Researcher: The target is a glutaredoxin family protein.

Target sequence: MCKGMKQVEGEHRGDVKLYALSTCLWCRRTRRLLDTLGVAYRYVEVDLLDEEQQRRAIEHIKKYNPLGSFPTMVVNDAIPIMGYKEKKIKEVLGFVD

Starting minibinder: SPAETRRLIRDFLGEEKFLVRNFPDYLTAEIRRRGLRASERVLREIAREYVRKVLEGTGLSDEIIERLFERFLRRFRREKPGFIRRLLQ

Modeller: All structures and binding outcomes here are predicted by computation, and none is measured.

Researcher: What does G57N do to the starting binder?

Modeller: The prediction is essentially unchanged, so the start remains the running best. Binder position 57 lies in a loop, where neither glycine nor asparagine keeps any lasting contact with the target.

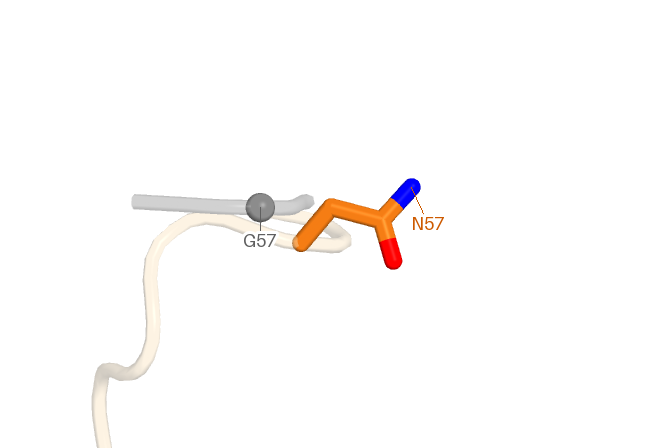
G57N, with no target residue near enough to draw; close-ups show old side chains in gray, new ones in orange and target residues in blue. Only one of the repeated predictions is pictured each time, with dashes for its possible hydrogen bonds; only those that persist from model to model count as bonds in the text.

Researcher: What about F18I, in the binder's first helix?

Modeller: That gives a large predicted loss. Binder Phe18 rests against target Leu21, Asp47, Gln54, Ile58 and Phe70, whereas the isoleucine design cannot be placed reliably on the target. Isoleucine is also hydrophobic, but it is shorter and branches near the backbone, so it probably cannot fill the space the ring occupies.

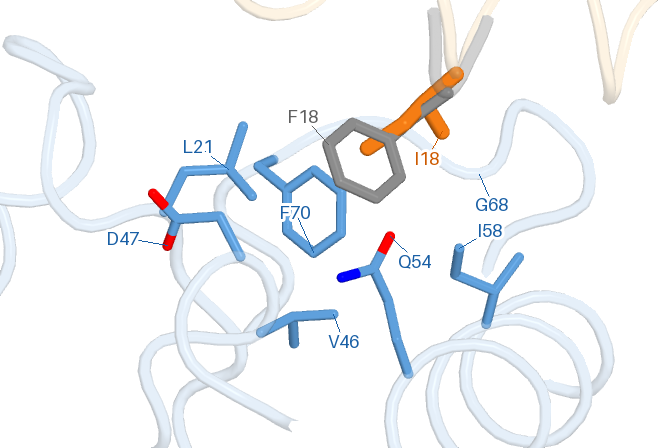
F18I among target residues including Leu21, Gln54, Ile58 and Phe70.

Researcher: How does E15K/F18W/L19I/R21M fare, all in that same helix?

Modeller: The predicted effect is strongly negative, and no convincing bound arrangement emerges. In the running best, binder Glu15 lies against target Leu21 and Phe70 and hydrogen-bonds to the latter's backbone. Binder Leu19 only grazes target Leu67, and binder Arg21 brushes target Gln54 and Ile58. Reversing the charge at 15 or enlarging the ring at 18 could disturb the fit, but the replacements come together and none can be singled out.

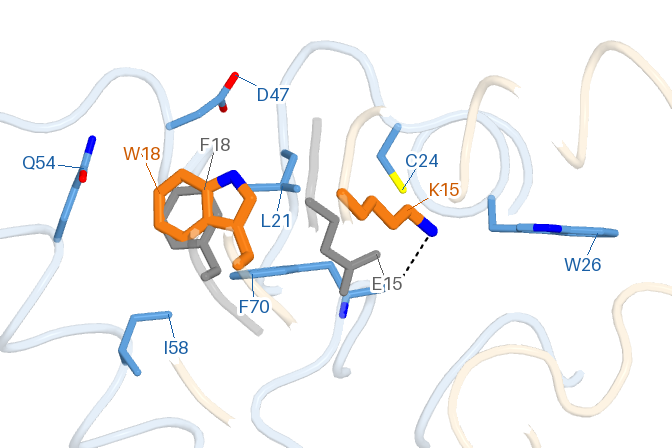
F18W and E15K with target residues including Leu21, Trp26, Ile58 and Phe70.

Researcher: And D11S/E15G/F18L/Y26E?

Modeller: This design takes a large predicted loss, and its position on the target becomes uncertain. Besides changing Glu15 and Phe18, it replaces binder Asp11, which touches target Cys24 and hydrogen-bonds to the Leu25 backbone, and binder Tyr26, which leans on target Pro66 and Leu67. Removing aromatic surface and putting a flexible glycine into the helix are both plausible causes, though their shares are unknown.

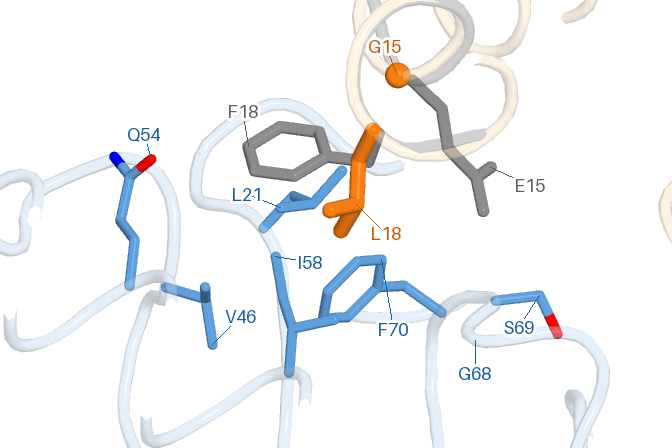
F18L and E15G, overlaid on the earlier design's pose, near target Leu21, Ile58, Ser69 and Phe70.

Researcher: What happens with Y50N, in the binder's second helix?

Modeller: Its predicted effect is sharply negative. Binder Tyr50 lies against target Leu67 and hydrogen-bonds to its backbone, while asparagine leaves no dependable model of the complex. Asparagine can form hydrogen bonds, but it probably lacks the reach to make this one and the nonpolar surface to cover the leucine.

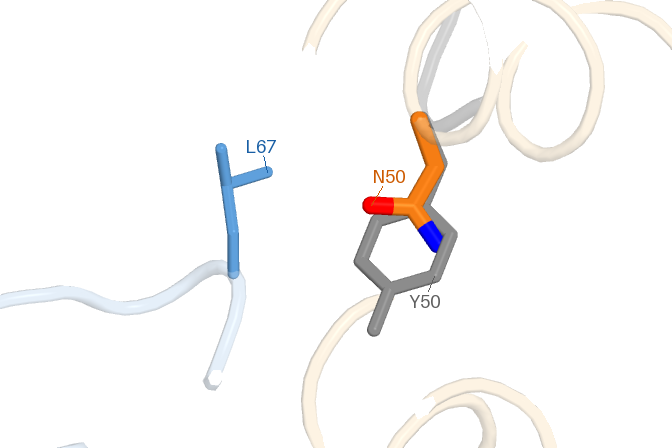
Y50N, overlaid on the earlier design's pose, beside target Leu67.

Researcher: What is the prediction for D11H/L19Y/Y26W/Y50I?

Modeller: A large predicted loss, with no trustworthy placement from which to read new contacts. Binder position 11 grows beside target Cys24 and Leu25, and positions 19 and 26 grow near target Leu67. Isoleucine at 50 also lacks the hydroxyl for bonding to that leucine's backbone. Crowding, the missing bond or both may be responsible.

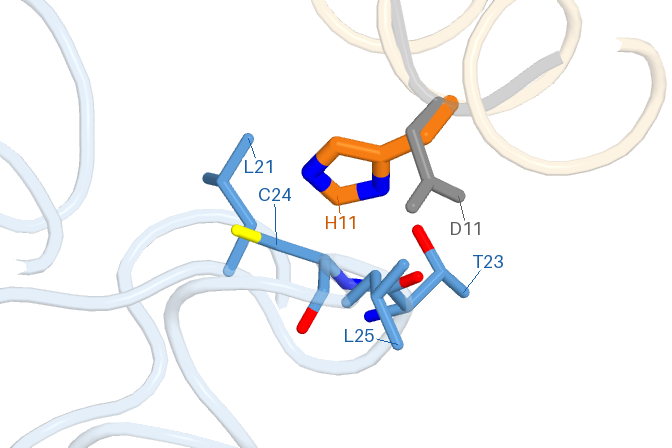
D11H, overlaid on the earlier design's pose, with target Leu21, Thr23, Cys24 and Leu25.

Researcher: How about L19M alone?

Modeller: The predicted effect is strongly negative, so the start is still the running best. Binder Leu19 has only a glancing contact with target Leu67, and methionine holds no consistent contact. So small a difference at the interface does not explain the size of the loss.

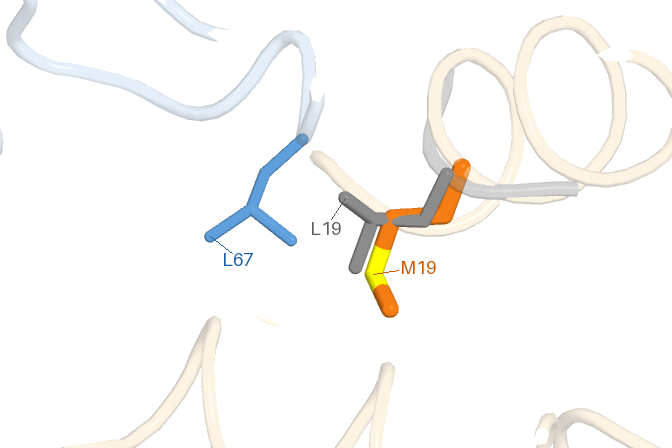
L19M with target Leu67.

Researcher: And R21M alone?

Modeller: It brings a large predicted gain and becomes the running best. Where binder Arg21 only brushes target Gln54 and Ile58, methionine settles against target Arg55 and Ile58. An uncharged, flexible side chain probably suits the isoleucine and the hydrocarbon stem of Arg55, and it avoids placing two positive charges close together.

Neighbouring contacts change too. Binder Lys17 gains a hydrogen bond to target Gln54, binder Phe18 reaches target Val46, and binder Asn22 trades a hydrogen bond to the target's Gly68 backbone for one to its Pro66 backbone. R21M is also part of E15K/F18W/L19I/R21M, so a losing combination can conceal a useful replacement.

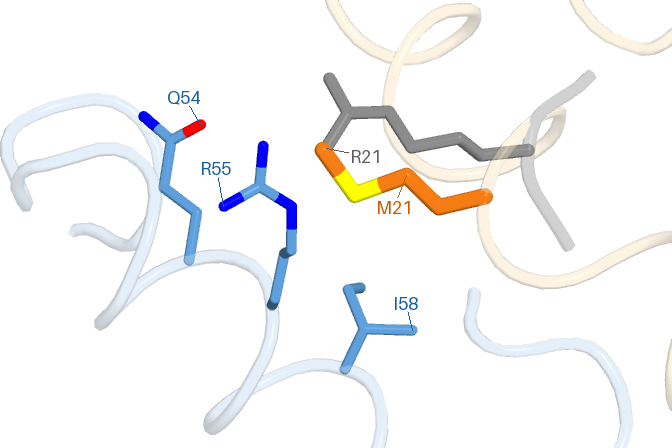
R21M with target Gln54, Arg55 and Ile58.

Researcher: With Met21 carried forward in the binder, what does F18V do?

Modeller: A large predicted loss follows. The ring of binder Phe18 now spans target Leu21, Val46, Asp47, Gln54, Ile58 and Phe70, and with valine the binder has no well-defined seat. Like isoleucine, valine seems too short for this patch, and its branching is less favourable in a helix.

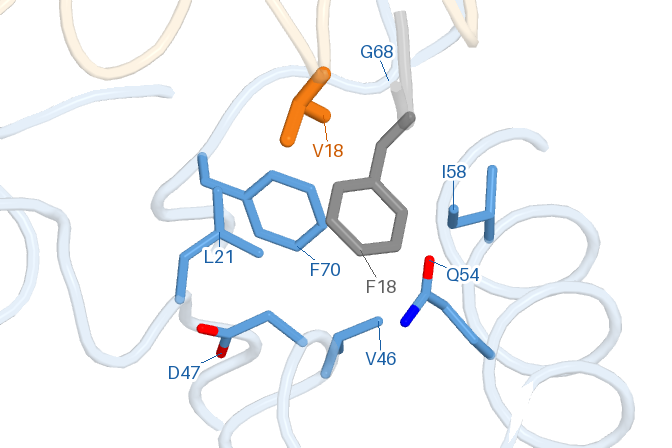
F18V among target residues including Leu21, Val46, Ile58 and Phe70.

Researcher: What about N22A, a turn further along the helix?

Modeller: The predicted effect is positive, and this design takes over as the running best. Binder Asn22 hydrogen-bonds to the backbone of target Pro66 and Leu67; alanine gives up those bonds and sits against target Lys62. Alanine favours helices and has no polar side chain to strip of water on binding, which may outweigh the lost bonds.

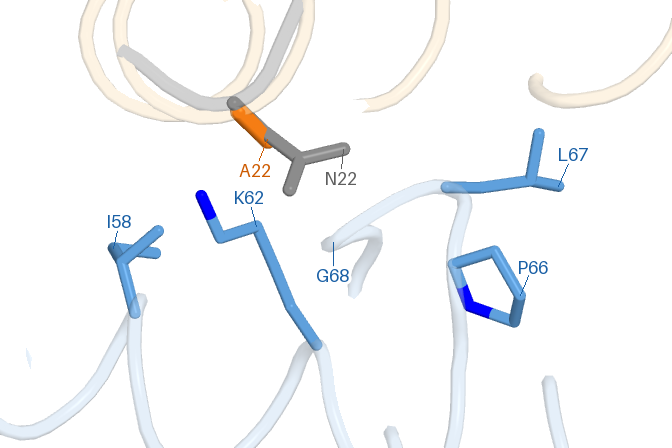
N22A with target Ile58, Lys62, Pro66, Leu67 and Gly68.

Researcher: How does R7E/D11S/E15M/T28I compare with that design?

Modeller: It yields a predicted gain, and all four replacements join the running best. Binder Arg7 sits near the like-charged target Arg28, whereas glutamate forms a salt bridge with it and still touches target Leu25. Binder Ser11 keeps the aspartate's contact with target Cys24 and its hydrogen bond to the Leu25 backbone, and it adds target Trp26.

Binder Met15 loses the glutamate's bond to the target Phe70 backbone, but lies against target Trp26 and Ser69 as well as Leu21 and Phe70. Neither threonine nor isoleucine at binder position 28 makes lasting contact. Elsewhere, binder Leu8 picks up target Leu25, and binder Thr58 meets target Trp26. Better charge pairing and wider nonpolar coverage are plausible reasons, but the gain belongs to the set.

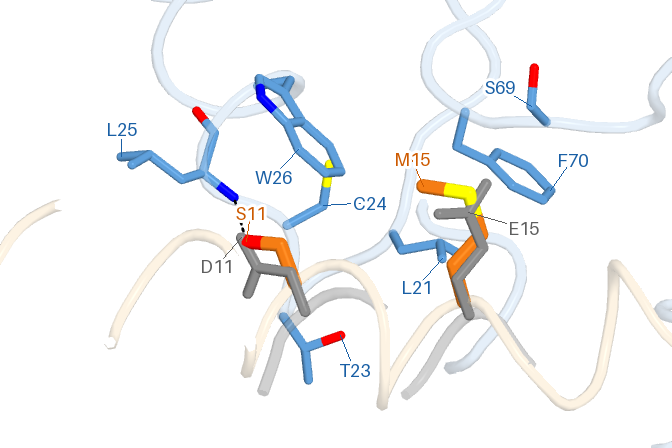
E15M and D11S with target residues including Cys24, Leu25, Trp26 and Phe70.

Researcher: What does R85E do, in the binder's fourth helix?

Modeller: The predicted effect is neutral, and the running best keeps Arg85. Neither side chain engages the target steadily, which probably explains why reversing the charge matters so little.

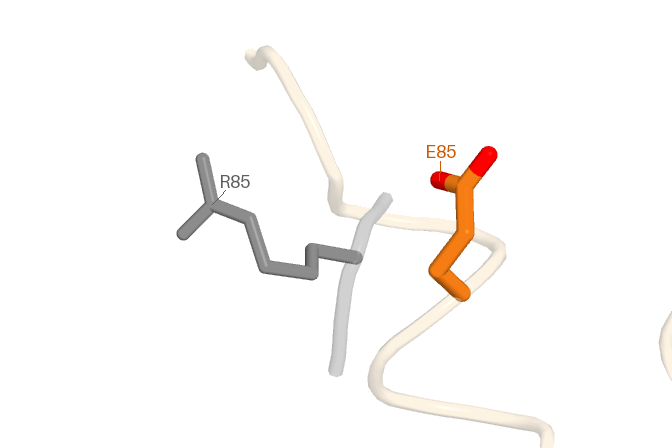
R85E, with no target residue near enough to draw.

Researcher: And E7I/G14K/L19Q/Y50L?

Modeller: That design suffers a large predicted loss. Binder Ile7 still touches target Leu25 but cannot form the salt bridge with Arg28. Binder Lys14 rests on target Thr23, which glycine only skims. Binder Gln19 exchanges the leucine's contact with target Ser69 for a hydrogen bond to the Gly68 backbone. Binder Leu50 stays against target Leu67 but loses the bond to its backbone. Single replacements at 19 and 50 are also costly, which makes those positions suspects, although this design cannot separate them from the others.

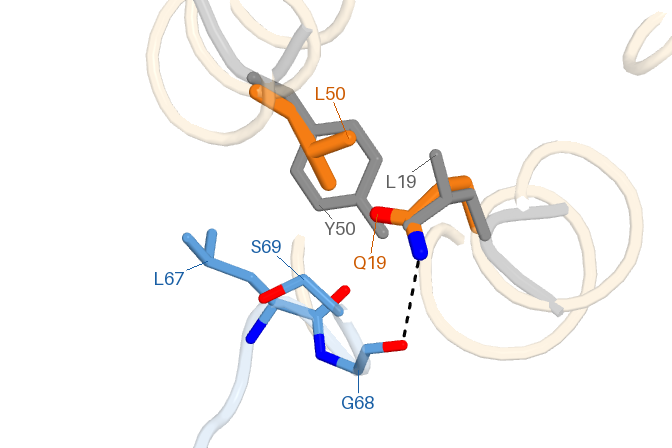
L19Q and Y50L with target Leu67, Gly68 and Ser69.

Researcher: How does F18Y fare?

Modeller: There is no appreciable predicted change, so binder Phe18 stays. Tyrosine keeps the contacts with target Leu21, Asp47, Gln54, Ile58 and Phe70, missing only Val46. The shared ring appears to do the work, with the hydroxyl tolerated.

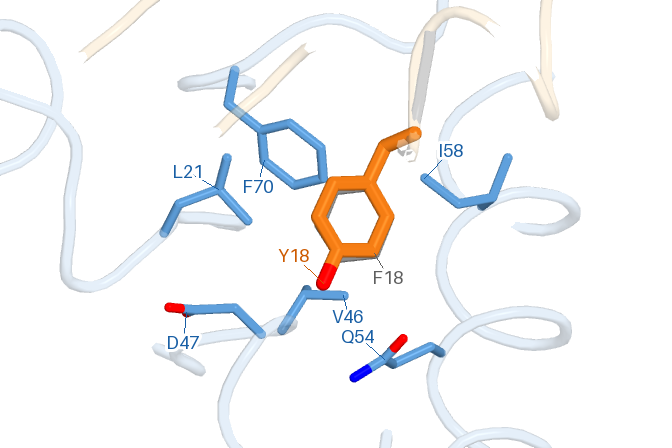
F18Y with target Leu21, Val46, Asp47, Gln54, Ile58 and Phe70.

Researcher: What about E7T?

Modeller: The prediction stays about level, and the running best retains Glu7. Threonine still touches target Leu25 but gives up the salt bridge with target Arg28. That bridge therefore seems dispensable. If position 7 contributes to the gain from R7E/D11S/E15M/T28I, removing the arginine's repulsion is the likelier reason.

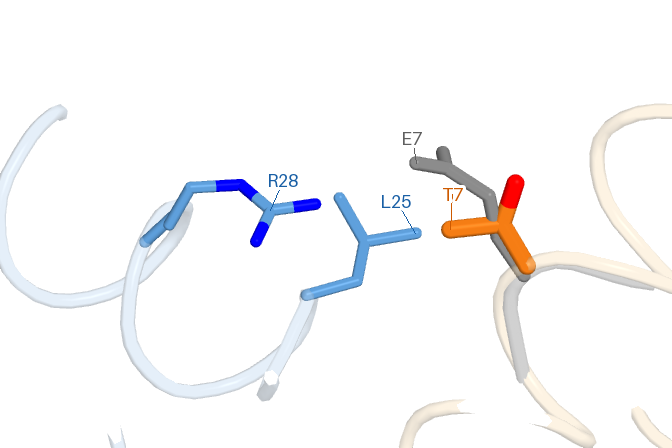
E7T with target Leu25 and Arg28.

Researcher: And F18L by itself?

Modeller: The predicted effect is negative. Leucine holds on to target Gln54, Ile58 and Phe70 but no longer reaches Leu21, Val46 or Asp47. Binder Lys17 also loses its hydrogen bond to target Gln54, binder Met21 its contact with target Ile58, and binder Ala22 its contact with target Lys62. This suggests that the ring both covers the patch and helps seat the neighbouring stretch of helix.

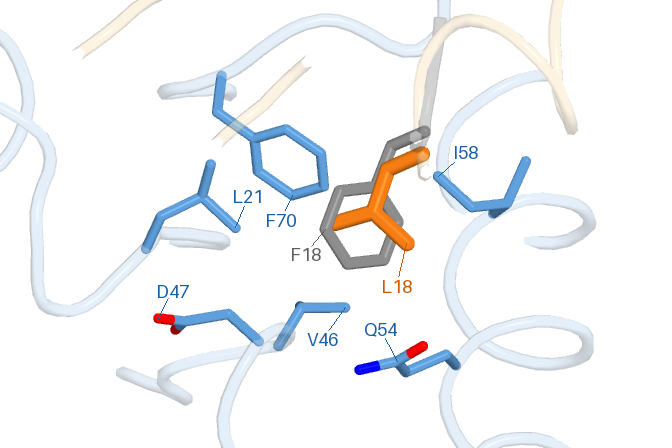
F18L with target Leu21, Val46, Asp47, Gln54, Ile58 and Phe70.

Researcher: Which design is best overall?

Modeller: The one carrying R7E/D11S/E15M/R21M/N22A/T28I, which shows a large predicted gain over the start and has a confidently modelled interface.

Final sequence: SPAETRELIRSFLGMEKFLVMAFPDYLIAEIRRRGLRASERVLREIAREYVRKVLEGTGLSDEIIERLFERFLRRFRREKPGFIRRLLQ

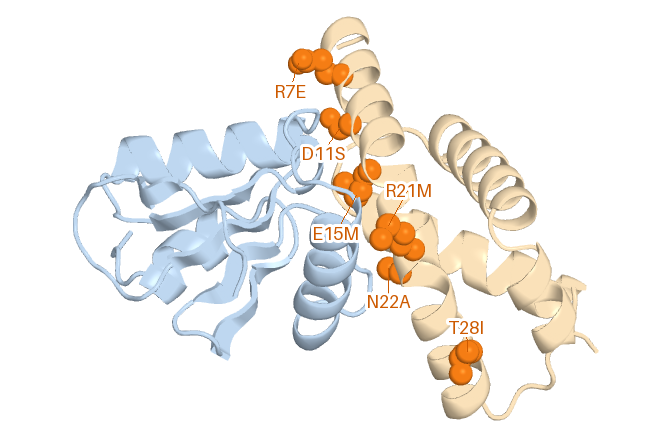
The whole final complex, with the target pale blue, the binder pale orange and side chains that differ from the start as orange spheres.

Researcher: So what does this target want from a binder?

Modeller: The predictions favour a largely nonpolar face on the binder's first helix, centred on phenylalanine or tyrosine at 18 against target Leu21, Ile58 and Phe70. Beside it, they prefer methionine at 21 against target Arg55 and Ile58, and a small alanine at 22 against target Lys62. Binder Ser11 and Met15, both touching target Trp26, are favoured as part of a set, and position 7 accepts glutamate or threonine.

They also favour keeping binder Leu19 and Tyr50 by the target loop from Leu67 to Ser69, with the tyrosine supplying both a ring and a hydrogen bond to the backbone. Salt bridges from binder Glu4 to target Arg29 and from binder Asp25 to target Lys62 flank the interface, though no replacement tests them.

The replacements to avoid, on these predictions, are smaller aliphatic side chains at 18, methionine at 19 and asparagine at 50. Those at 57 and 85, which make no steady contact with the target, offer no predicted benefit.